Interviewer: An aspartate sits in a loop amid leucines and an isoleucine, a charge in an otherwise greasy patch. It belongs to our target, a MoaD/ThiS family protein from Candidatus Thorarchaeota: MRVTLLFRGPLAKKFKEGIIEVELDNNANLLDLLSIVIEREGNVRDVWSSPEMIDRDALILCNGIDIGLSRGLDTKMTEGDVIMVLPLIHGG

The binder starts as this nanobody: EVQLVESGGGLVQPGGSLRLSCAASGFTISDYYMSWVRQAPGKGLEWIGRIDYDGNTDYNPSLESLVTISRDNSKNTLYLQMNSLRAEDTATYYCARDPRSKDSSSDDGEPYWGQGTTVTVSS

Modelled complex:
């Protein structure tokens, strides 16, 4: 199946529009998707070394829905999913 | 046990404003991420935004200019302020407790949902 990942903020400036298309196995979840992207894209890997760091540092929307309202990183991927990663600007 | 009760829905004219409430019981609202979500008739869910433990808010970029989430911890109540309403804002509005709690970085629980309150924007 094919899914689209949209990085917003500083990463969008580092590579074309921050848009990545990924081909996944039919049983893949968000953790698998983010792991593949970290392996493939040095610009992403330079900021985040794991999917858990992305989930900590960014708002992740699956088709416009906060993954916290699904299964977080265990959220199952489906054909044509659009995943948006919006870096958080709040202090912790 | 845990309950979320939305209220404040109803009929509103285009261009109007409305404030929805979500009264929580069985837990302390400021211990969790809390979200608002809506579902228009015959459509999928659309996430509106969330508020974290410290009161910081994050919104769906498509709705950010139209909505404001707040809470009153003394009343254990979450609010959604909506402005400049249009017919496409007609939906059932739900509040939800995100399983992320302030005492855990890896809460594996499930979200809790209210039963919703219906907003109709009629021309």
């Amino acid at each position: 199946m094919r899914v689209t990942l949209l990085f917003r903020g500083p990463l969008a400036k580092k590579f074309k529009e921050g848009i990545i298309e990924v081909e996944l196995d039919n049983n893949a979840n968000l953790l698998d998707l983010l792991s593949i992207v970290i392996e493939r894209e040095g610009n992403v890997r330079d900021v985040w070394s794991s999917p858990e760091m992305i989930d900590r540092d960014a708002l992740i929307l699956c088709n416009g829905i906060d993954i916290g309202l699904s299964r977080g990183l265990d959220t199952k991927m489906t054909e044509g999913d659009v995943i948006m990663v919006l870096p958080l600007i709040h202090g912790g | 046990e845990v309950q979320l009760v939305e209220s404040g829905g109803g009929l509103v004219q285009p261009g109007g404003s409305l404030r929805l409430s979500c009264a929580a019981s069985g837990f302390t609202i400021s211990d969790y991420y809390m979200s608002w979500v809506r579902q228009a008739p015959g459509k999928g869910l659309e996430w509106i935004g969330r508020i974290d433990y410290d009161g910081n808010t994050d919104y769906n970029p498509s709705l950010e200019s139209l909505v404001t989430i707040s809470r009153d911890n003394s009343k254990n109540t979450l609010y959604l302020q909506m402005n400049s309403l249009r017919a496409e804002d007609t939906a059932t509005y739900y509040c939800a407790r995100d399983p992320r709690s302030k005492d855990s970085s890896s809460d594996d629980g499930e979200p809790y949902w209210g039963q919703g309150t219906t907003v109709t924007v009629s021309s």

How should we read the comparisons?

Designer: Structures and outcomes alike are computed predictions, with no laboratory measurement behind them. Each mutant is compared with the running best, initially the starting nanobody. Numbering is sequential along each chain, without an antibody scheme.

Interviewer: What happens with the binder swaps D58->L in CDR2 and R100->K in CDR3?

Designer: Together they are predicted to destabilize the complex severely. D58 hydrogen-bonds to target H90, and R100 forms a salt bridge with target D66. Leucine cannot make that hydrogen bond and lysine has less reach, but the mutant has no reliable placement, and neither swap can be blamed alone.

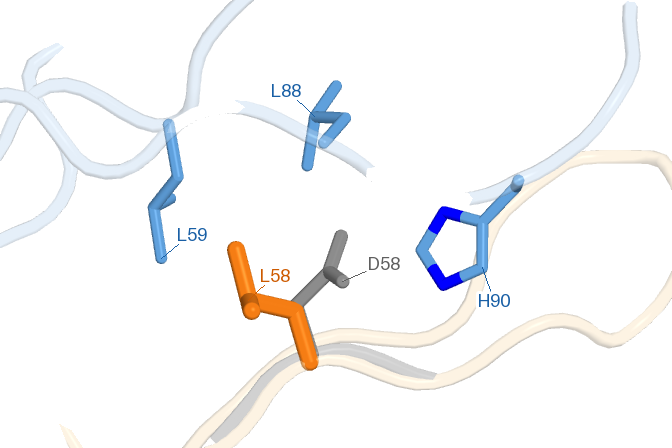
D58->L is overlaid on the earlier pose, with the old side chain gray, the new one orange, and target L59, L88 and H90 blue. Only one of the repeated predictions is pictured each time, with dashes for its possible hydrogen bonds; some don't hold up in repeat predictions, and the text doesn't count them.

Interviewer: And S35->A, in CDR1?

Designer: That is predicted to diminish binding sharply. S35 rests against target L69, and with alanine the docking becomes uncertain. Alanine should suit a leucine neighbour, so this contact doesn't explain the loss.

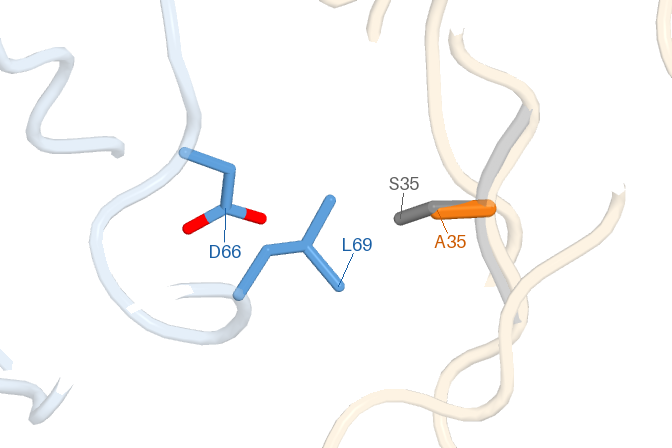
S35->A is overlaid on the earlier pose beside target D66 and L69.

Interviewer: What about S35->D?

Designer: It too is predicted to destabilize the complex greatly, leaving no dependable arrangement. A carboxylate may be unwelcome against target L69 and near acidic D66. Given the alanine result, serine's small, neutral hydroxyl may itself matter.

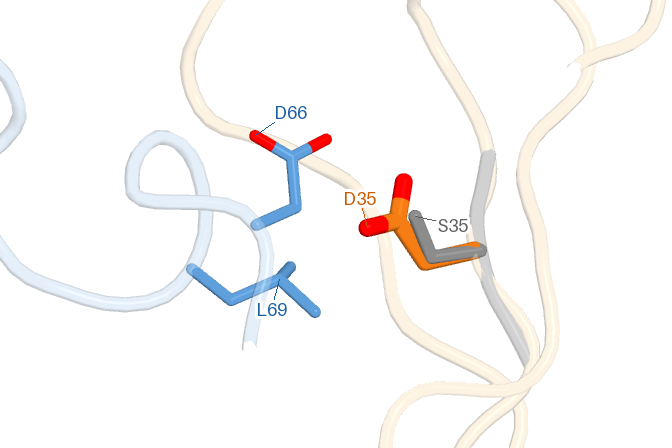
Target D66 and L69 appear with S35->D, superimposed on the earlier pose.

Interviewer: How does D58->S fare?

Designer: This swap is predicted to boost binding, and the mutant becomes the running best. The hydrogen bond to target H90 goes, and serine only grazes target L59 and L88. Binder R50 and N56 also stop leaning on target L59 and H90, respectively. Lost contacts don't explain a gain, but removing a charge beside leucines might.

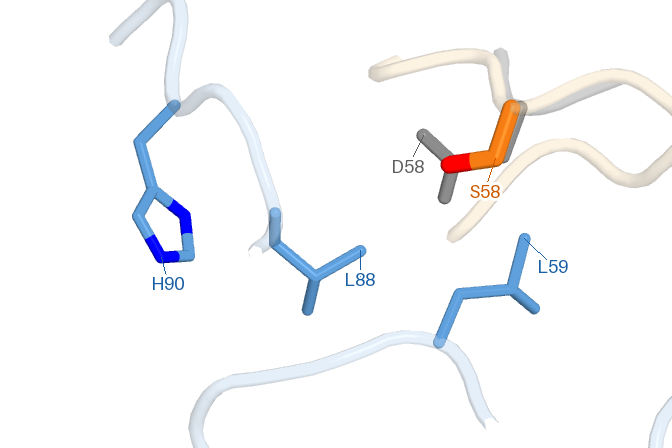
D58->S is shown with target L59, L88 and H90.

Interviewer: With S58 in place, what does N56->Y do in CDR2?

Designer: It is predicted to diminish binding steeply. In this background N56 hydrogen-bonds to the backbone of target G91. With tyrosine the nanobody cannot be placed with confidence, perhaps because the bulky ring displaces a bond this arrangement relies on.

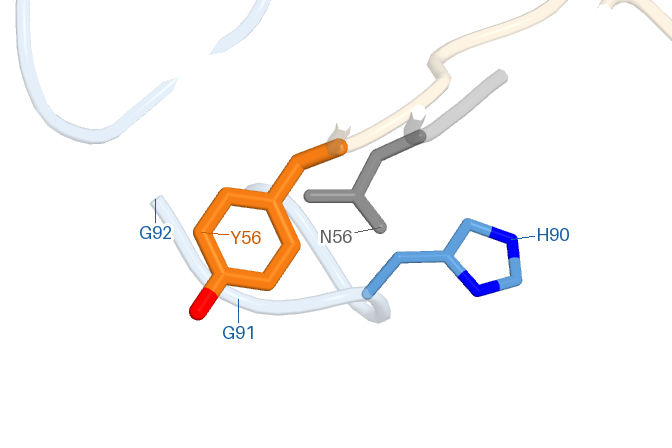
N56->Y appears with target H90, G91 and G92.

Interviewer: Suppose R100->K comes with D107->R, both in CDR3?

Designer: The pair is predicted to destabilize the complex badly. Beforehand, R100 pairs with target D66, while D107 lies near acidic target D55 and touches target G72, sharing a backbone hydrogen bond with it. Reversing a charge near D55 looks attractive, yet no clear docking emerges. Lysine at 100 is a recurring suspect, though it isn't isolated.

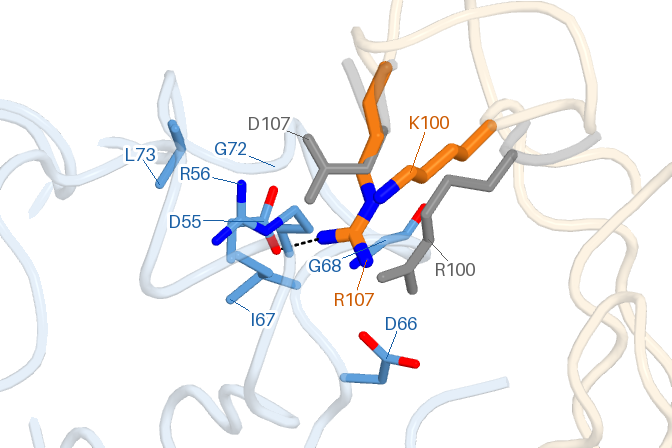
D107->R and R100->K are drawn with target residues including D55, D66 and G72.

Interviewer: Further along CDR3, what about P111->R?

Designer: Arginine there is predicted to diminish binding greatly. Proline's compact ring sits against target L69, as do binder S35 and W113. A long, charged side chain probably spoils that largely nonpolar enclosure, although the mutant's own contacts are uncertain.

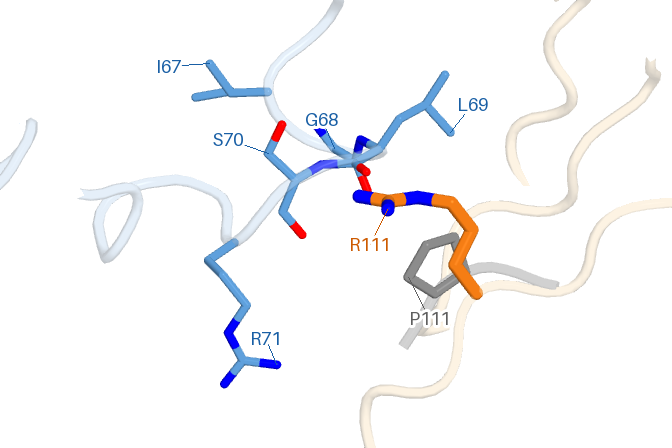
P111->R is overlaid on the earlier pose with target I67 through R71.

Interviewer: And R100->H alone?

Designer: By itself it is predicted to destabilize the complex severely, with no trustworthy pose remaining. Histidine is shorter than arginine and mostly neutral, so it probably cannot sustain the salt bridge to target D66. Here the loss does trace to position 100.

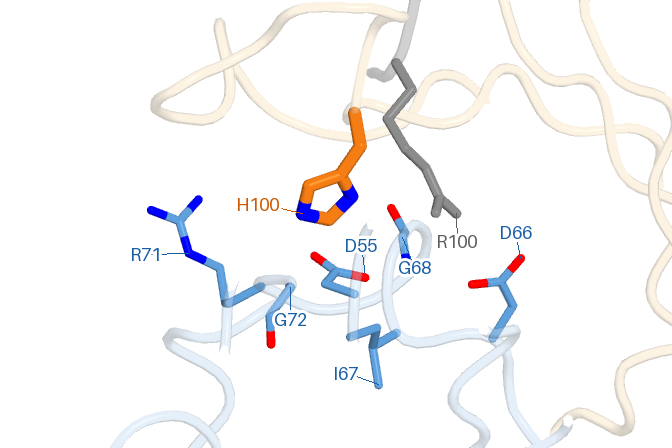
R100->H is set on the earlier pose near target residues including D55, D66 and G68.

Interviewer: Next door, what comes of P99->L?

Designer: Leucine is predicted to stabilize the complex, and it joins S58 in the running best. Proline merely brushes target G68. L99 nestles against target G68 and R71 and makes a backbone-to-backbone hydrogen bond with G68. Proline lacks an amide hydrogen and restricts the loop, so replacing it plausibly allows that bond.

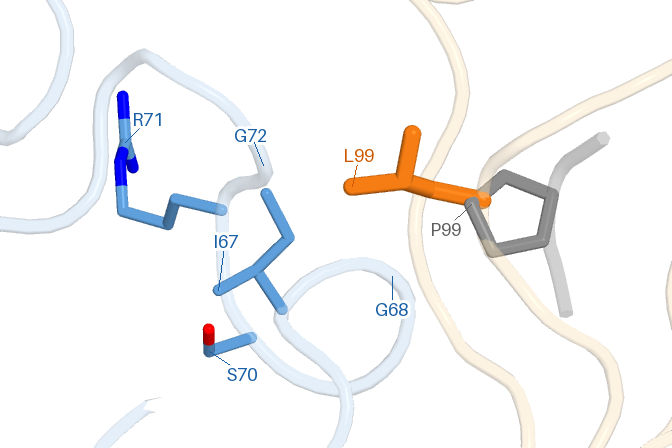
P99->L is shown with target residues including G68 and R71.

Interviewer: How about Y59->H in CDR2 with D98->G in CDR3?

Designer: That mutant is predicted to diminish binding drastically. Binder Y59 has only a glancing contact with target L59, while D98 lies against target G68, close to the like charge of D66. Afterward the placement is unreliable. Glycine might loosen CDR3 enough to outweigh any relief of repulsion, but histidine could contribute too.

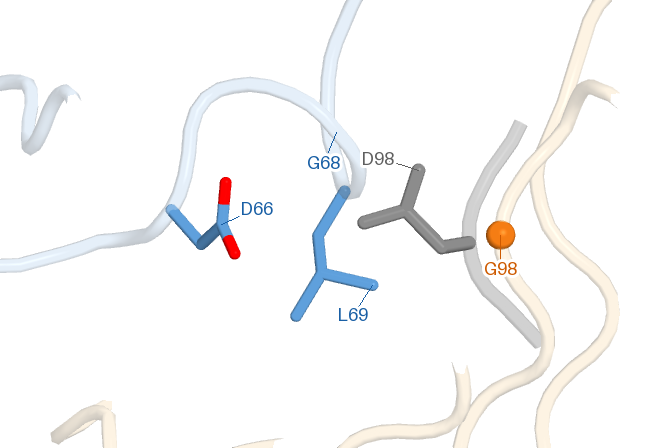
D98->G is overlaid on the earlier pose with target D66, G68 and L69.

Interviewer: What if S58->T accompanies R97->Y in CDR3?

Designer: The combination is predicted to destabilize the complex strongly. Threonine settles against target L59, which serine only skims, and position 97 scarcely reaches target L69 with either side chain. Meanwhile, binder L99 loses its packing against target G68. A shifted CDR3 may be the cost, and either swap could cause it.

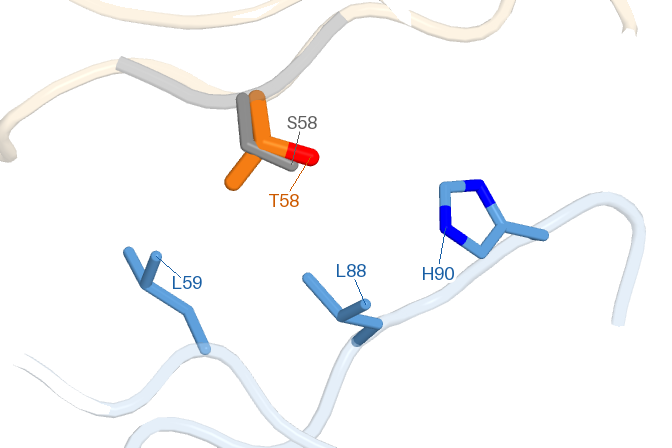
S58->T appears beside target L59, L88 and H90.

Interviewer: And N56->Y together with L99->V?

Designer: They are predicted to boost binding, so both enter the running best. By now N56 has no persistent target contact, and tyrosine finds one on target G92. Valine gives up leucine's contact with target R71 but keeps the packing and backbone bond to G68. Tyrosine may be tolerated now because there is no bond to target G91 left to lose. Still, neither swap earns the credit alone.

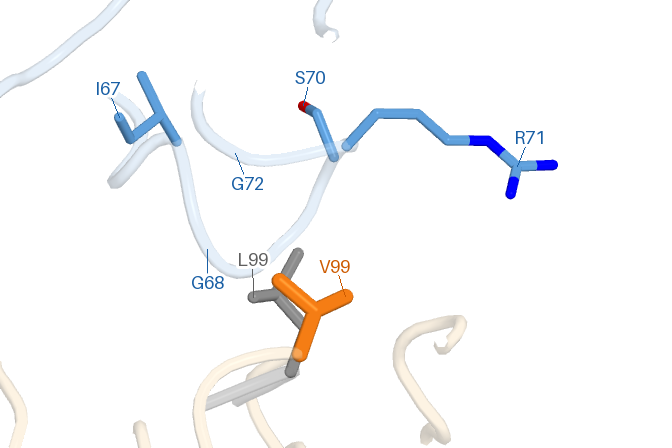
L99->V is drawn with target residues including G68 and R71.

Interviewer: What does D98->N do?

Designer: It is predicted to diminish binding by a wide margin. Asparagine stays against target G68 and replaces the like-charge encounter with target D66 with a hydrogen bond. However, binder R100 loses its salt bridge to D66. Perhaps D98's charge helps position that arginine, which would also fit the mutant containing glycine here.

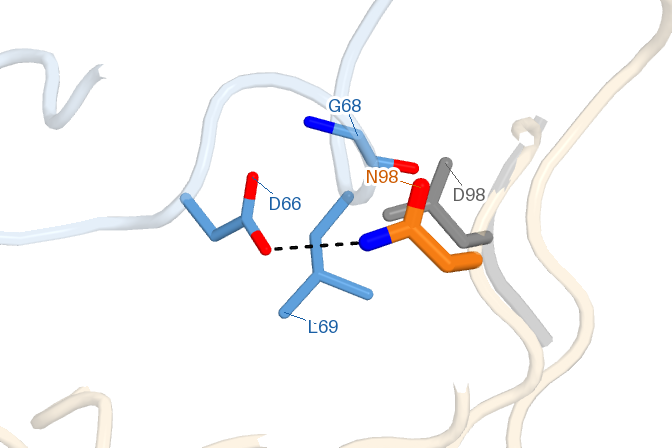
D98->N is shown with target D66, G68 and L69.

Interviewer: Where does D107->S land?

Designer: Predicted binding is essentially unchanged, so D107 stays. In the current running best it no longer holds a lasting contact with the target, and serine makes none either.

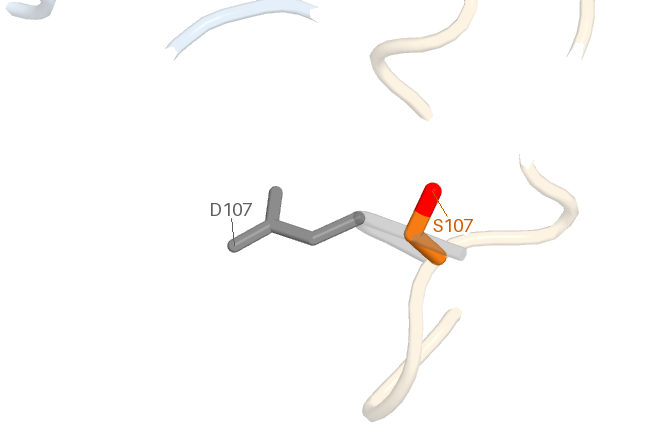
D107->S is shown with no target residue near enough to draw.

Interviewer: What about S35->V with R50->Y in CDR2?

Designer: These are predicted to destabilize the complex heavily, leaving the docking unresolved. Tyrosine cannot replace R50's salt bridge to target D66, and valine adds bulk and removes the hydroxyl where S35 meets target L69. Either could be responsible.

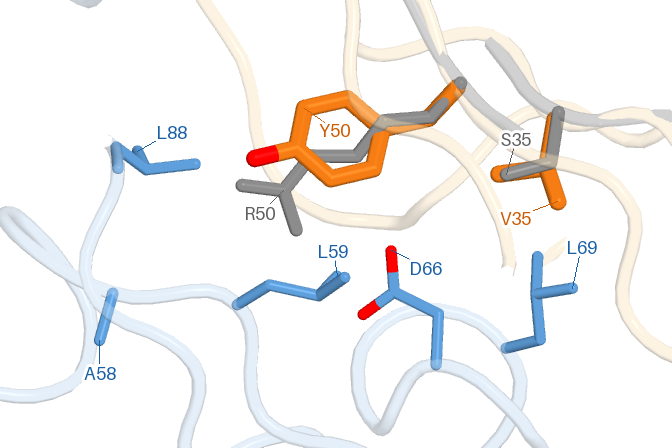
R50->Y and S35->V are overlaid on the earlier pose with target residues including L59, D66 and L69.

Interviewer: And R50->F with V99->T?

Designer: This pairing is predicted to diminish binding sharply, and no convincing arrangement results. Phenylalanine removes the charge facing target D66, while threonine puts a hydroxyl where valine meets target G68. Both mutants with an aromatic residue at 50 suggest that arginine matters, but each carries another swap.

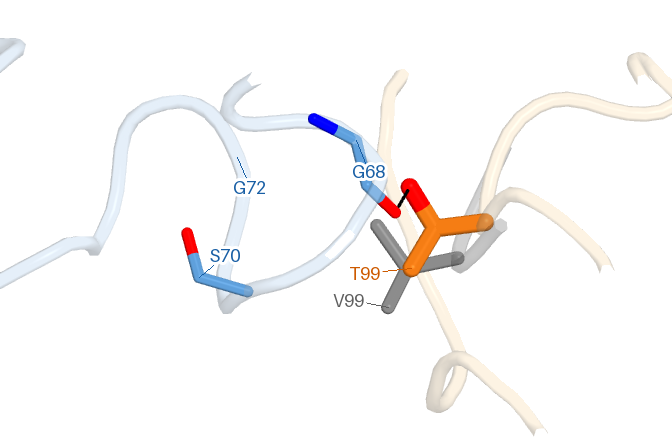
V99->T is superimposed on the earlier pose with target G68, S70 and G72.

Interviewer: How does D108->E, in CDR3, compare?

Designer: It is predicted to leave the complex about as stable, and it isn't kept. Neither acid engages the target consistently. Binder Y56 gains a contact with target H90, without evident benefit.

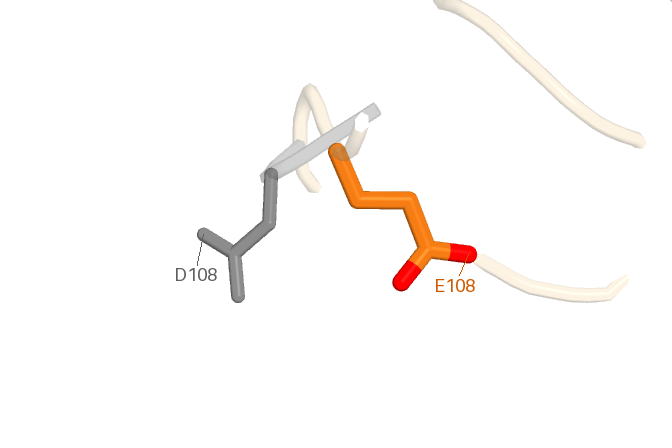
D108->E appears with no target residue within drawing distance.

Interviewer: Which design is best overall?

Designer: The one carrying D58->S, N56->Y and, by way of leucine, P99->V: EVQLVESGGGLVQPGGSLRLSCAASGFTISDYYMSWVRQAPGKGLEWIGRIDYDGYTSYNPSLESLVTISRDNSKNTLYLQMNSLRAEDTATYYCARDVRSKDSSSDDGEPYWGQGTTVTVSS

It is predicted to bind far better than the start, although the modelled interface is only moderately confident.

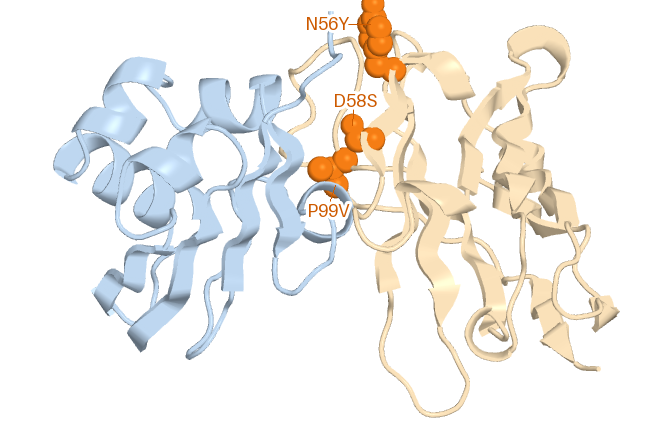
The whole final complex has the target pale blue, the binder pale orange, and side chains differing from the start as orange spheres.

Interviewer: So what does this target want from a binder?

Designer: The predictions favor positive charge around target D66 and close packing on the neighbouring hydrophobic side chains. Binder R50 and R100 supply the charge, with R100 also reaching target D55 in the best design. S35, P111 and framework W113 surround target L69, while framework W47 covers target L59, L61, I65 and D66, though neither tryptophan is varied.

They also favor leucine or valine at binder position 99, with its backbone bonded to target G68, aspartate at 98, and a small, neutral serine at 58. Tyrosine at 56 depends on its background, while 107 and 108 tolerate mild swaps in the best design. The predictions argue against replacing the arginines at 50 and 100, changing S35, pushing charge against target L69, or neutralizing D98 merely because it lies near another acid.